# Minibinder variants against a Carnobacteriaceae ferredoxin

Target, ferredoxin from Carnobacteriaceae: MYYTKVNQDNCIACGLCQIISPNLFDYTSEGIAFSKMDLNAGKVPIPEERFGAFLDAYRKCPTGAILRSDRPFPPSEQRS

Starting binder: SRRRLIRELRSIFIAIFKQGKKDGFDPKEVNSYLASIVEAGGLVLFEIPASYYRHLKDYALSALDEIEKMNLSPKIKRKIRKIRERIERLRNQ

Structure prediction before any mutation:
């Protein structure tokens, strides 16, 4: 069981992951990728039927911006 | 550095994406074209081990060469020229 999110600081807005795996990735108005299952939180597991396309997008990301974990990602920085 | 290179490439890709939308192109077609440039331009440089970091500048310049094959607006061409100059000034180590 795997989880994913995009490290948007490393994304170059090339659109490749959305083309390869359109059910998992979308882009912002500026073209920056995000995981659309959970608004890039990394807390929803990747469905088995989408895992092949996910792996292809993951391996082909030119900057390694797509993250993979066997556990849910922690919340981003907490503030008041 | 690698981080600055990522920012420079992002700036170009965002500019191309926004211009394509402004010109009425289907965003999916613009993304497909950008993705093909990534694959053809050798932007696999970020899969290269850190020991090959000295070649990062050459790979980034090669990607710009592929992007410049596009029929680009004058604004985008000026942006590419400025970014090429910045990359050429980067240290190779």

Nothing was measured in the laboratory; all structures and effects on binding were computed.

Step 1. L45→R seemed to leave predicted affinity about the same. The starting binder had no reliable placement on the target, and the new loop arginine found no lasting partner. The starting binder remained the parent sequence, the best design so far.

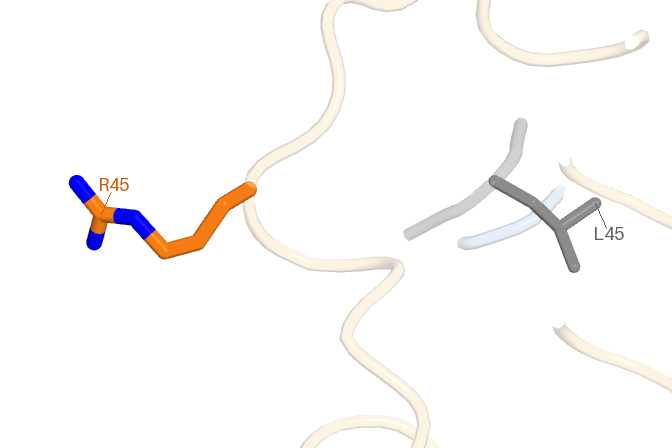
L45→R, with the old binder laid onto the new pose, the old side chain gray and the new orange; target residues, blue elsewhere, are too distant to appear. The close-ups each come from a single predicted structure, whose polar contacts are dashed; the text goes by what most predictions agree on, which may be fewer bonds.

Step 2. N31→F was predicted to improve on the parent sequence. The binder now took a defined position, with this helix 2 phenylalanine against target C14, G15, I19, Y27 and G31. An aromatic ring probably covered this largely nonpolar patch better than a small polar amide could. The substitution was kept.

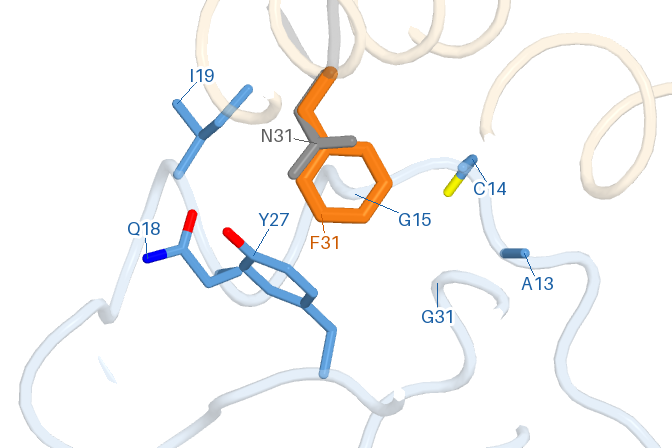
N31→F beside target C14, G15, I19, Y27 and G31.

Step 3. The substitutions were F13→V, E39→L and F46→L, and the modelled hold on the target was far looser. In the parent sequence, F13 had rested on target I12, A13 and C14, E39 had formed a salt bridge with target K60, and F46 had met target Y58 and R59. The variant could not be placed reliably. Lost aromatic surface or lost charge could have contributed.

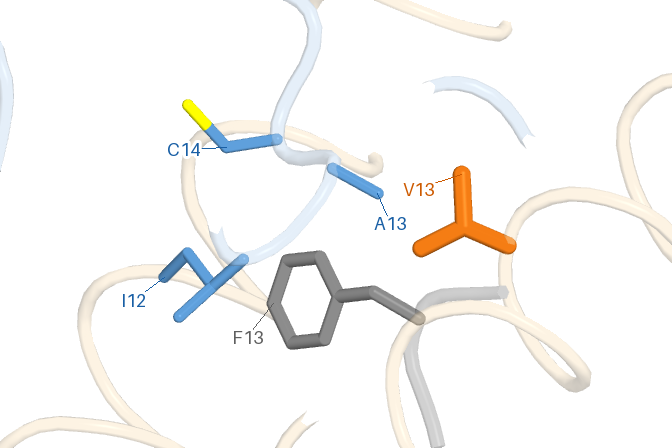
F13→V beside target I12, A13 and C14.

Step 4. Next came L45→R, now alongside binder F31. It made little difference to predicted binding. The leucine had lain against target P62 and T63, whereas the arginine only grazed target R59. A new hydrogen bond from binder R10 to the backbone of target Q8 may have offset the loss. The parent sequence stood.

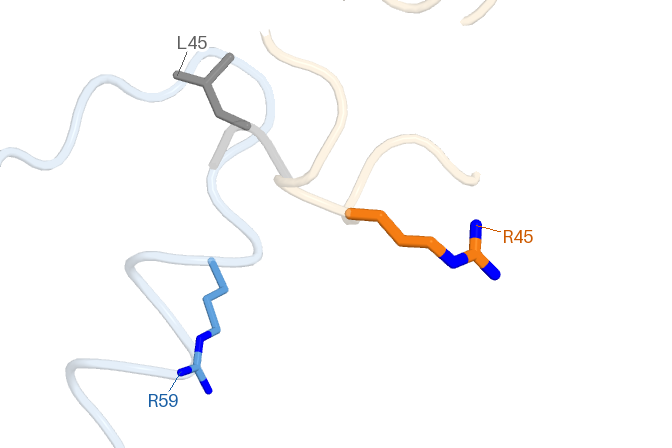
L45→R near target R59, with the old binder laid onto the new pose.

Step 5. With the parent sequence as the baseline, I14→H lowered predicted affinity. The helix 1 isoleucine had touched target E30 and I32, but histidine reached only E30. Binder F13, P27 and A35 also lost contacts with target A13, Y27 and C14, respectively. The more polar ring probably suited target I32 poorly.

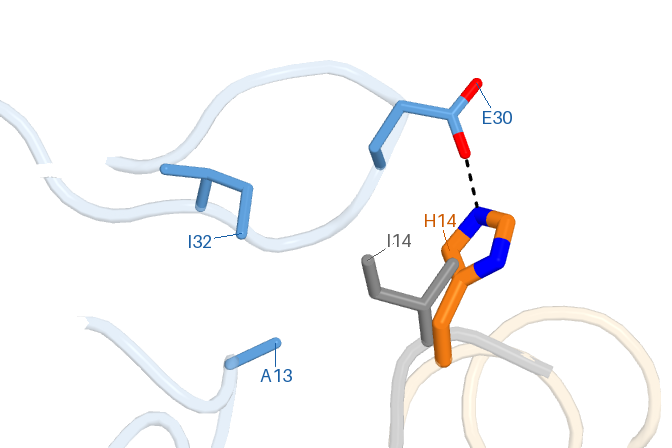
I14→H beside target A13, E30 and I32.

Step 6. R10→W, F31→P and F46→Y together seemed to diminish predicted affinity greatly. No dependable binding position remained. Binder R10 had hydrogen-bonded to the backbone of target D9 and C11, which a rigid tryptophan might struggle to reproduce. Proline removed the ring of binder F31 and may have distorted helix 2. The individual effects could not be separated.

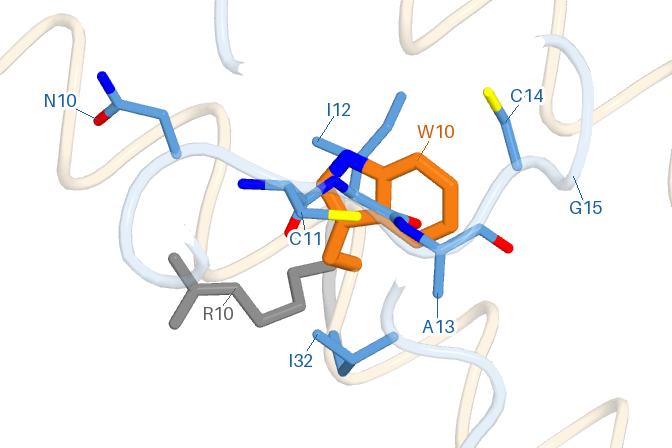
R10→W near target C11, I12 and I32, with the variant laid onto the earlier pose.

Step 7. For F13→L, I14→R and S32→F, the prediction was a steep decline from the parent sequence. The complex became uncertain. Binder F13 and I14 had covered target I12 and I32, while binder S32 had only brushed target I19. Reduced packing, a charge beside nonpolar surface and crowding by the added ring were all plausible causes.

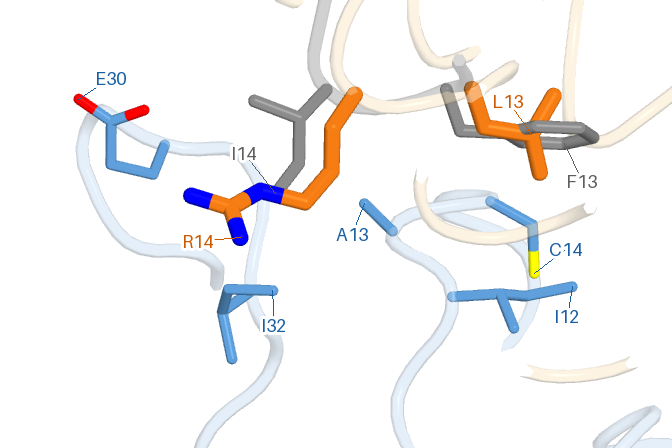
F13→L and I14→R beside target I12, A13, C14, E30 and I32.

Step 8. The substitutions were R10→H, F13→M and F31→A, and the computed hold was much looser. The binder no longer had a settled position. Histidine was probably too short for arginine's bonds to the target backbone, and alanine too small to span target G15, I19 and Y27. Methionine also replaced the ring on target I12 to C14, so no single substitution could be blamed.

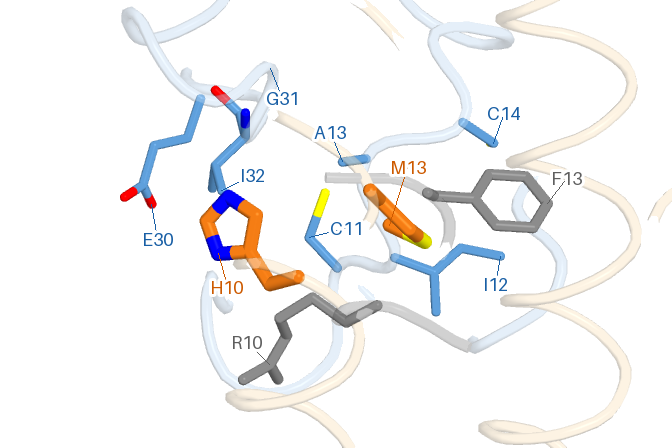
R10→H and F13→M near target C11, I12, A13 and C14, with the variant laid onto the earlier pose.

Step 9. Next came L34→Q. It helped predicted binding greatly. The helix 2 leucine had simply rested on target C14; glutamine kept that contact and hydrogen-bonded to the backbone of target A13 and C14. Its amide probably satisfied polar groups that leucine could only cover. Elsewhere, binder R10 gained a bond to target Q8 and binder F17 met target S29, while binder A35 lost its backbone bond to target C14 and binder E39 left target L16 and K60. The substitution was kept.

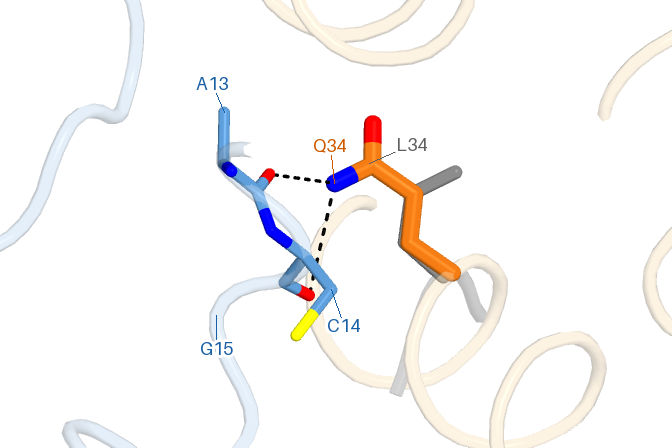
L34→Q beside target A13, C14 and G15.

Step 10. Relative to the parent sequence, R10→N, K21→S and F31→A sharply lowered expected affinity. No credible placement emerged. Binder R10 had bonded to the backbone of target Q8 and C11, and binder K21 to that of target S29. The shorter replacements probably could not reach, although the ring of binder F31 was removed at the same time.

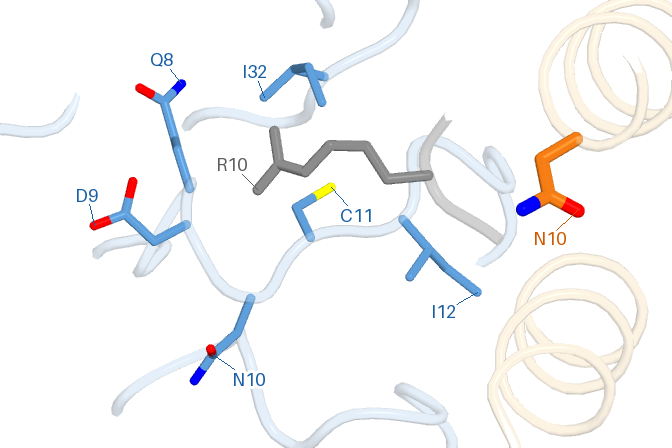
R10→N near target Q8, C11 and I12, with the variant laid onto the earlier pose.

Step 11. L45→R, now alongside binder Q34, seemed to diminish predicted affinity severely. The leucine had no stable partner in this parent sequence, and arginine merely skimmed target Y58 to P62. Binder E39 regained target L16, but binder F17 lost target S29 and binder F31 lost target C14. These small shifts did not fully explain so large a drop.

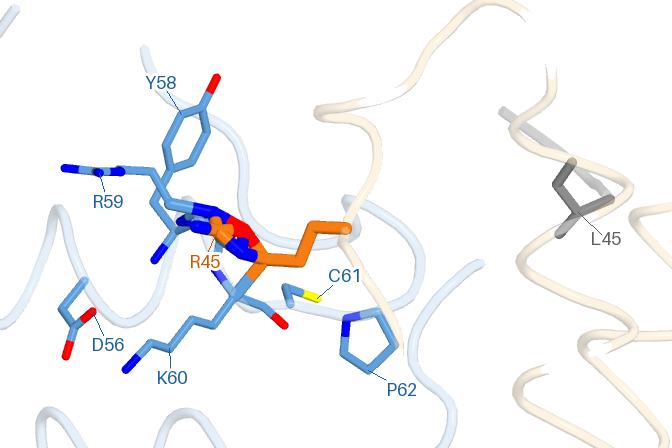
L45→R near target Y58 to P62, with the old binder laid onto the new pose.

Step 12. For I6→L, L45→R and F46→G, the prediction was an improvement over the parent sequence. Binder R45 now lay along target K60, C61 and P62, with a backbone-to-backbone hydrogen bond to K60, which binder V44 also touched. Binder position 6 kept target T63 and exchanged target N10 for I12. Binder K18 lost its salt bridge to target E30, and target C14 lost its contact with binder F31 and its hydrogen bond with binder Q34. Glycine may have let the loop settle against the target, but its effect was not isolated. All three substitutions were kept.

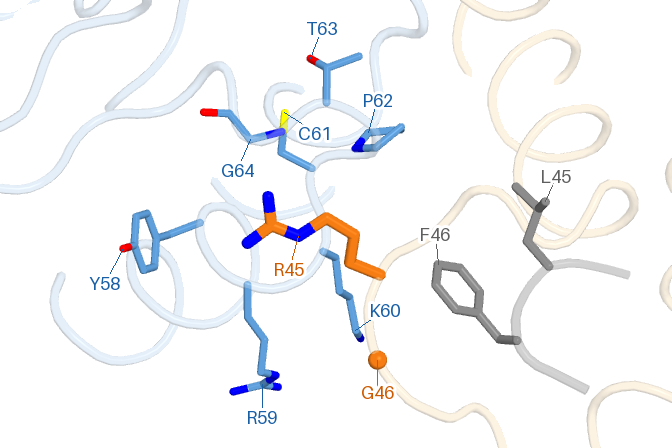
L45→R and F46→G near target K60, C61 and P62, with the old binder laid onto the new pose.

Step 13. The substitution was G41→L, and the modelled hold was tighter. Neither residue consistently touched the target, so contacts did not explain the gain. Leucine favors helices more than glycine does and may have steadied helix 2. It was carried forward.

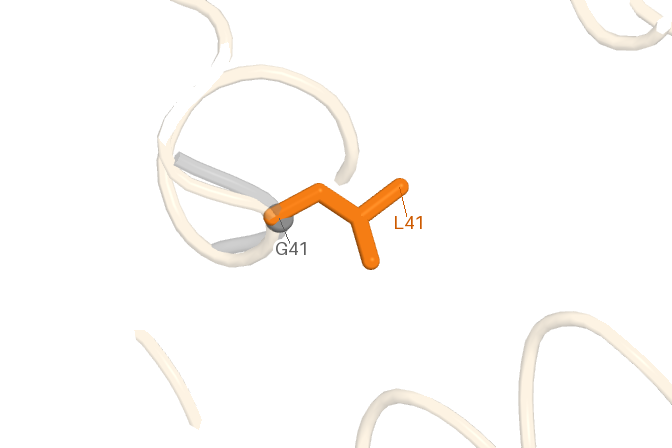
G41→L, with no target residue near enough to be drawn.

Step 14. Next came R10→K. It left predicted binding essentially unchanged. Lysine kept the backbone bond to target C11 and the contact with target I12, and bonded to target D9 in place of Q8, although binder I14 lost target I32. Another long, positive hydrogen-bond donor apparently sufficed. The parent sequence retained arginine.

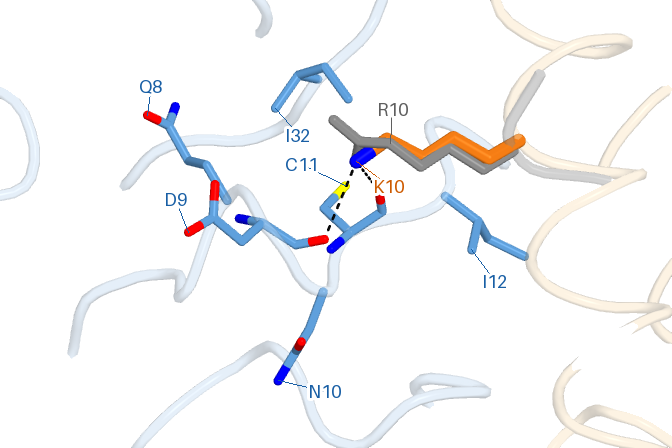
R10→K beside target Q8, D9, C11 and I12.

Step 15. Against the parent sequence, K18→I kept predicted affinity near baseline. The lysine's salt bridge to target E30, present again in this parent sequence, disappeared, but isoleucine still leaned on that residue. The charge pair therefore seemed to add little. The substitution was not adopted.

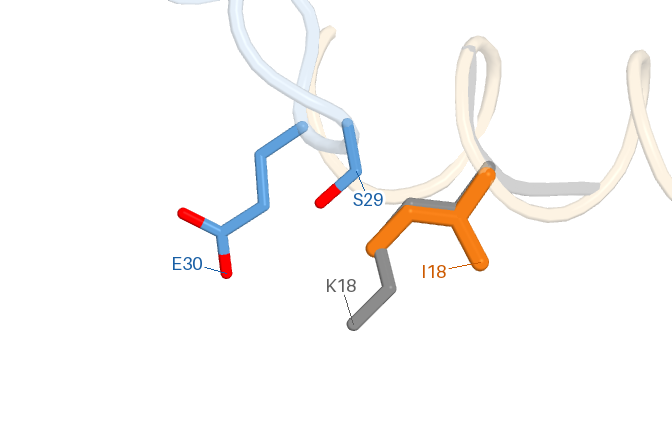
K18→I beside target S29 and E30.

Step 16. R45→K seemed to leave predicted affinity intact. Lysine lost the contacts with target C61 and P62 but preserved the packing and backbone-to-backbone bond with target K60. That suggested the loop's main chain mattered more than the arginine tip. The parent sequence stood.

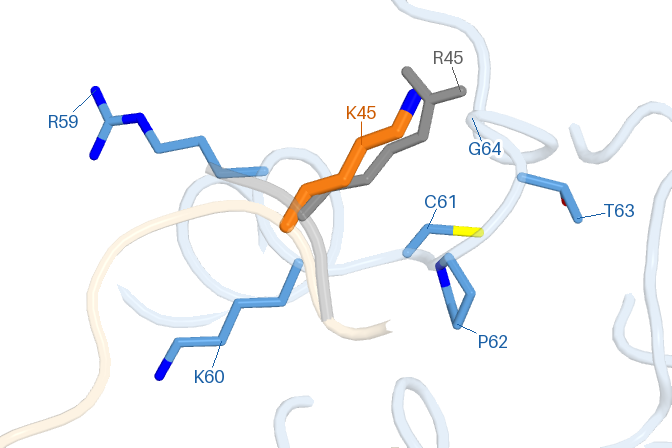
R45→K beside target K60, C61 and P62.

The best design came from step 13 and carried I6→L, N31→F, L34→Q, G41→L, L45→R and F46→G. It was predicted to bind far better than the starting binder, with a confidently modelled interface.

Final binder: SRRRLLRELRSIFIAIFKQGKKDGFDPKEVFSYQASIVEALGLVRGEIPASYYRHLKDYALSALDEIEKMNLSPKIKRKIRKIRERIERLRNQ

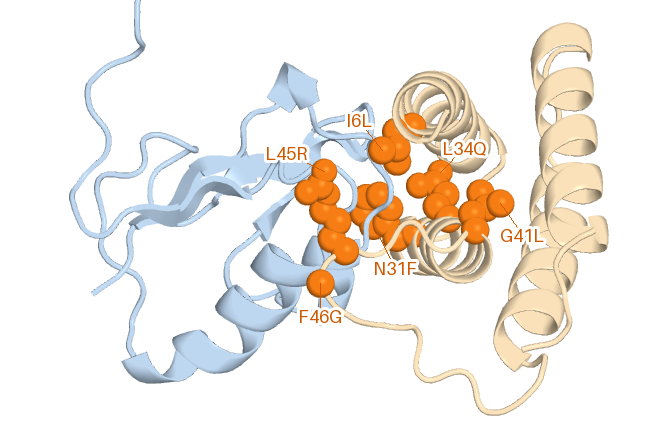
The final complex, with the target pale blue, the binder pale orange and side chains that differ from the start as orange spheres.

The predictions favored a binder that covered the target's nonpolar surface while hydrogen-bonding to its backbone between Q8 and C14. The clearest preferences were an aromatic ring at binder position 31, against target G15, I19 and Y27, and an amide at binder position 34, beside target A13 and C14. On helix 1, the favored designs had arginine or lysine at 10, a nonpolar isoleucine at 14 and phenylalanine at 13, though that ring was never varied alone. Charge at binder position 18 appeared dispensable, and leucine was preferred to glycine at 41.

In the binder's loop, arginine or lysine at 45 bonded through its backbone to target K60 when binder L6 and G46 accompanied it; arginine introduced alone was neutral or strongly unfavorable. The predictions also disfavored histidine at binder position 14 and every tested combination that removed binder F13 or F31.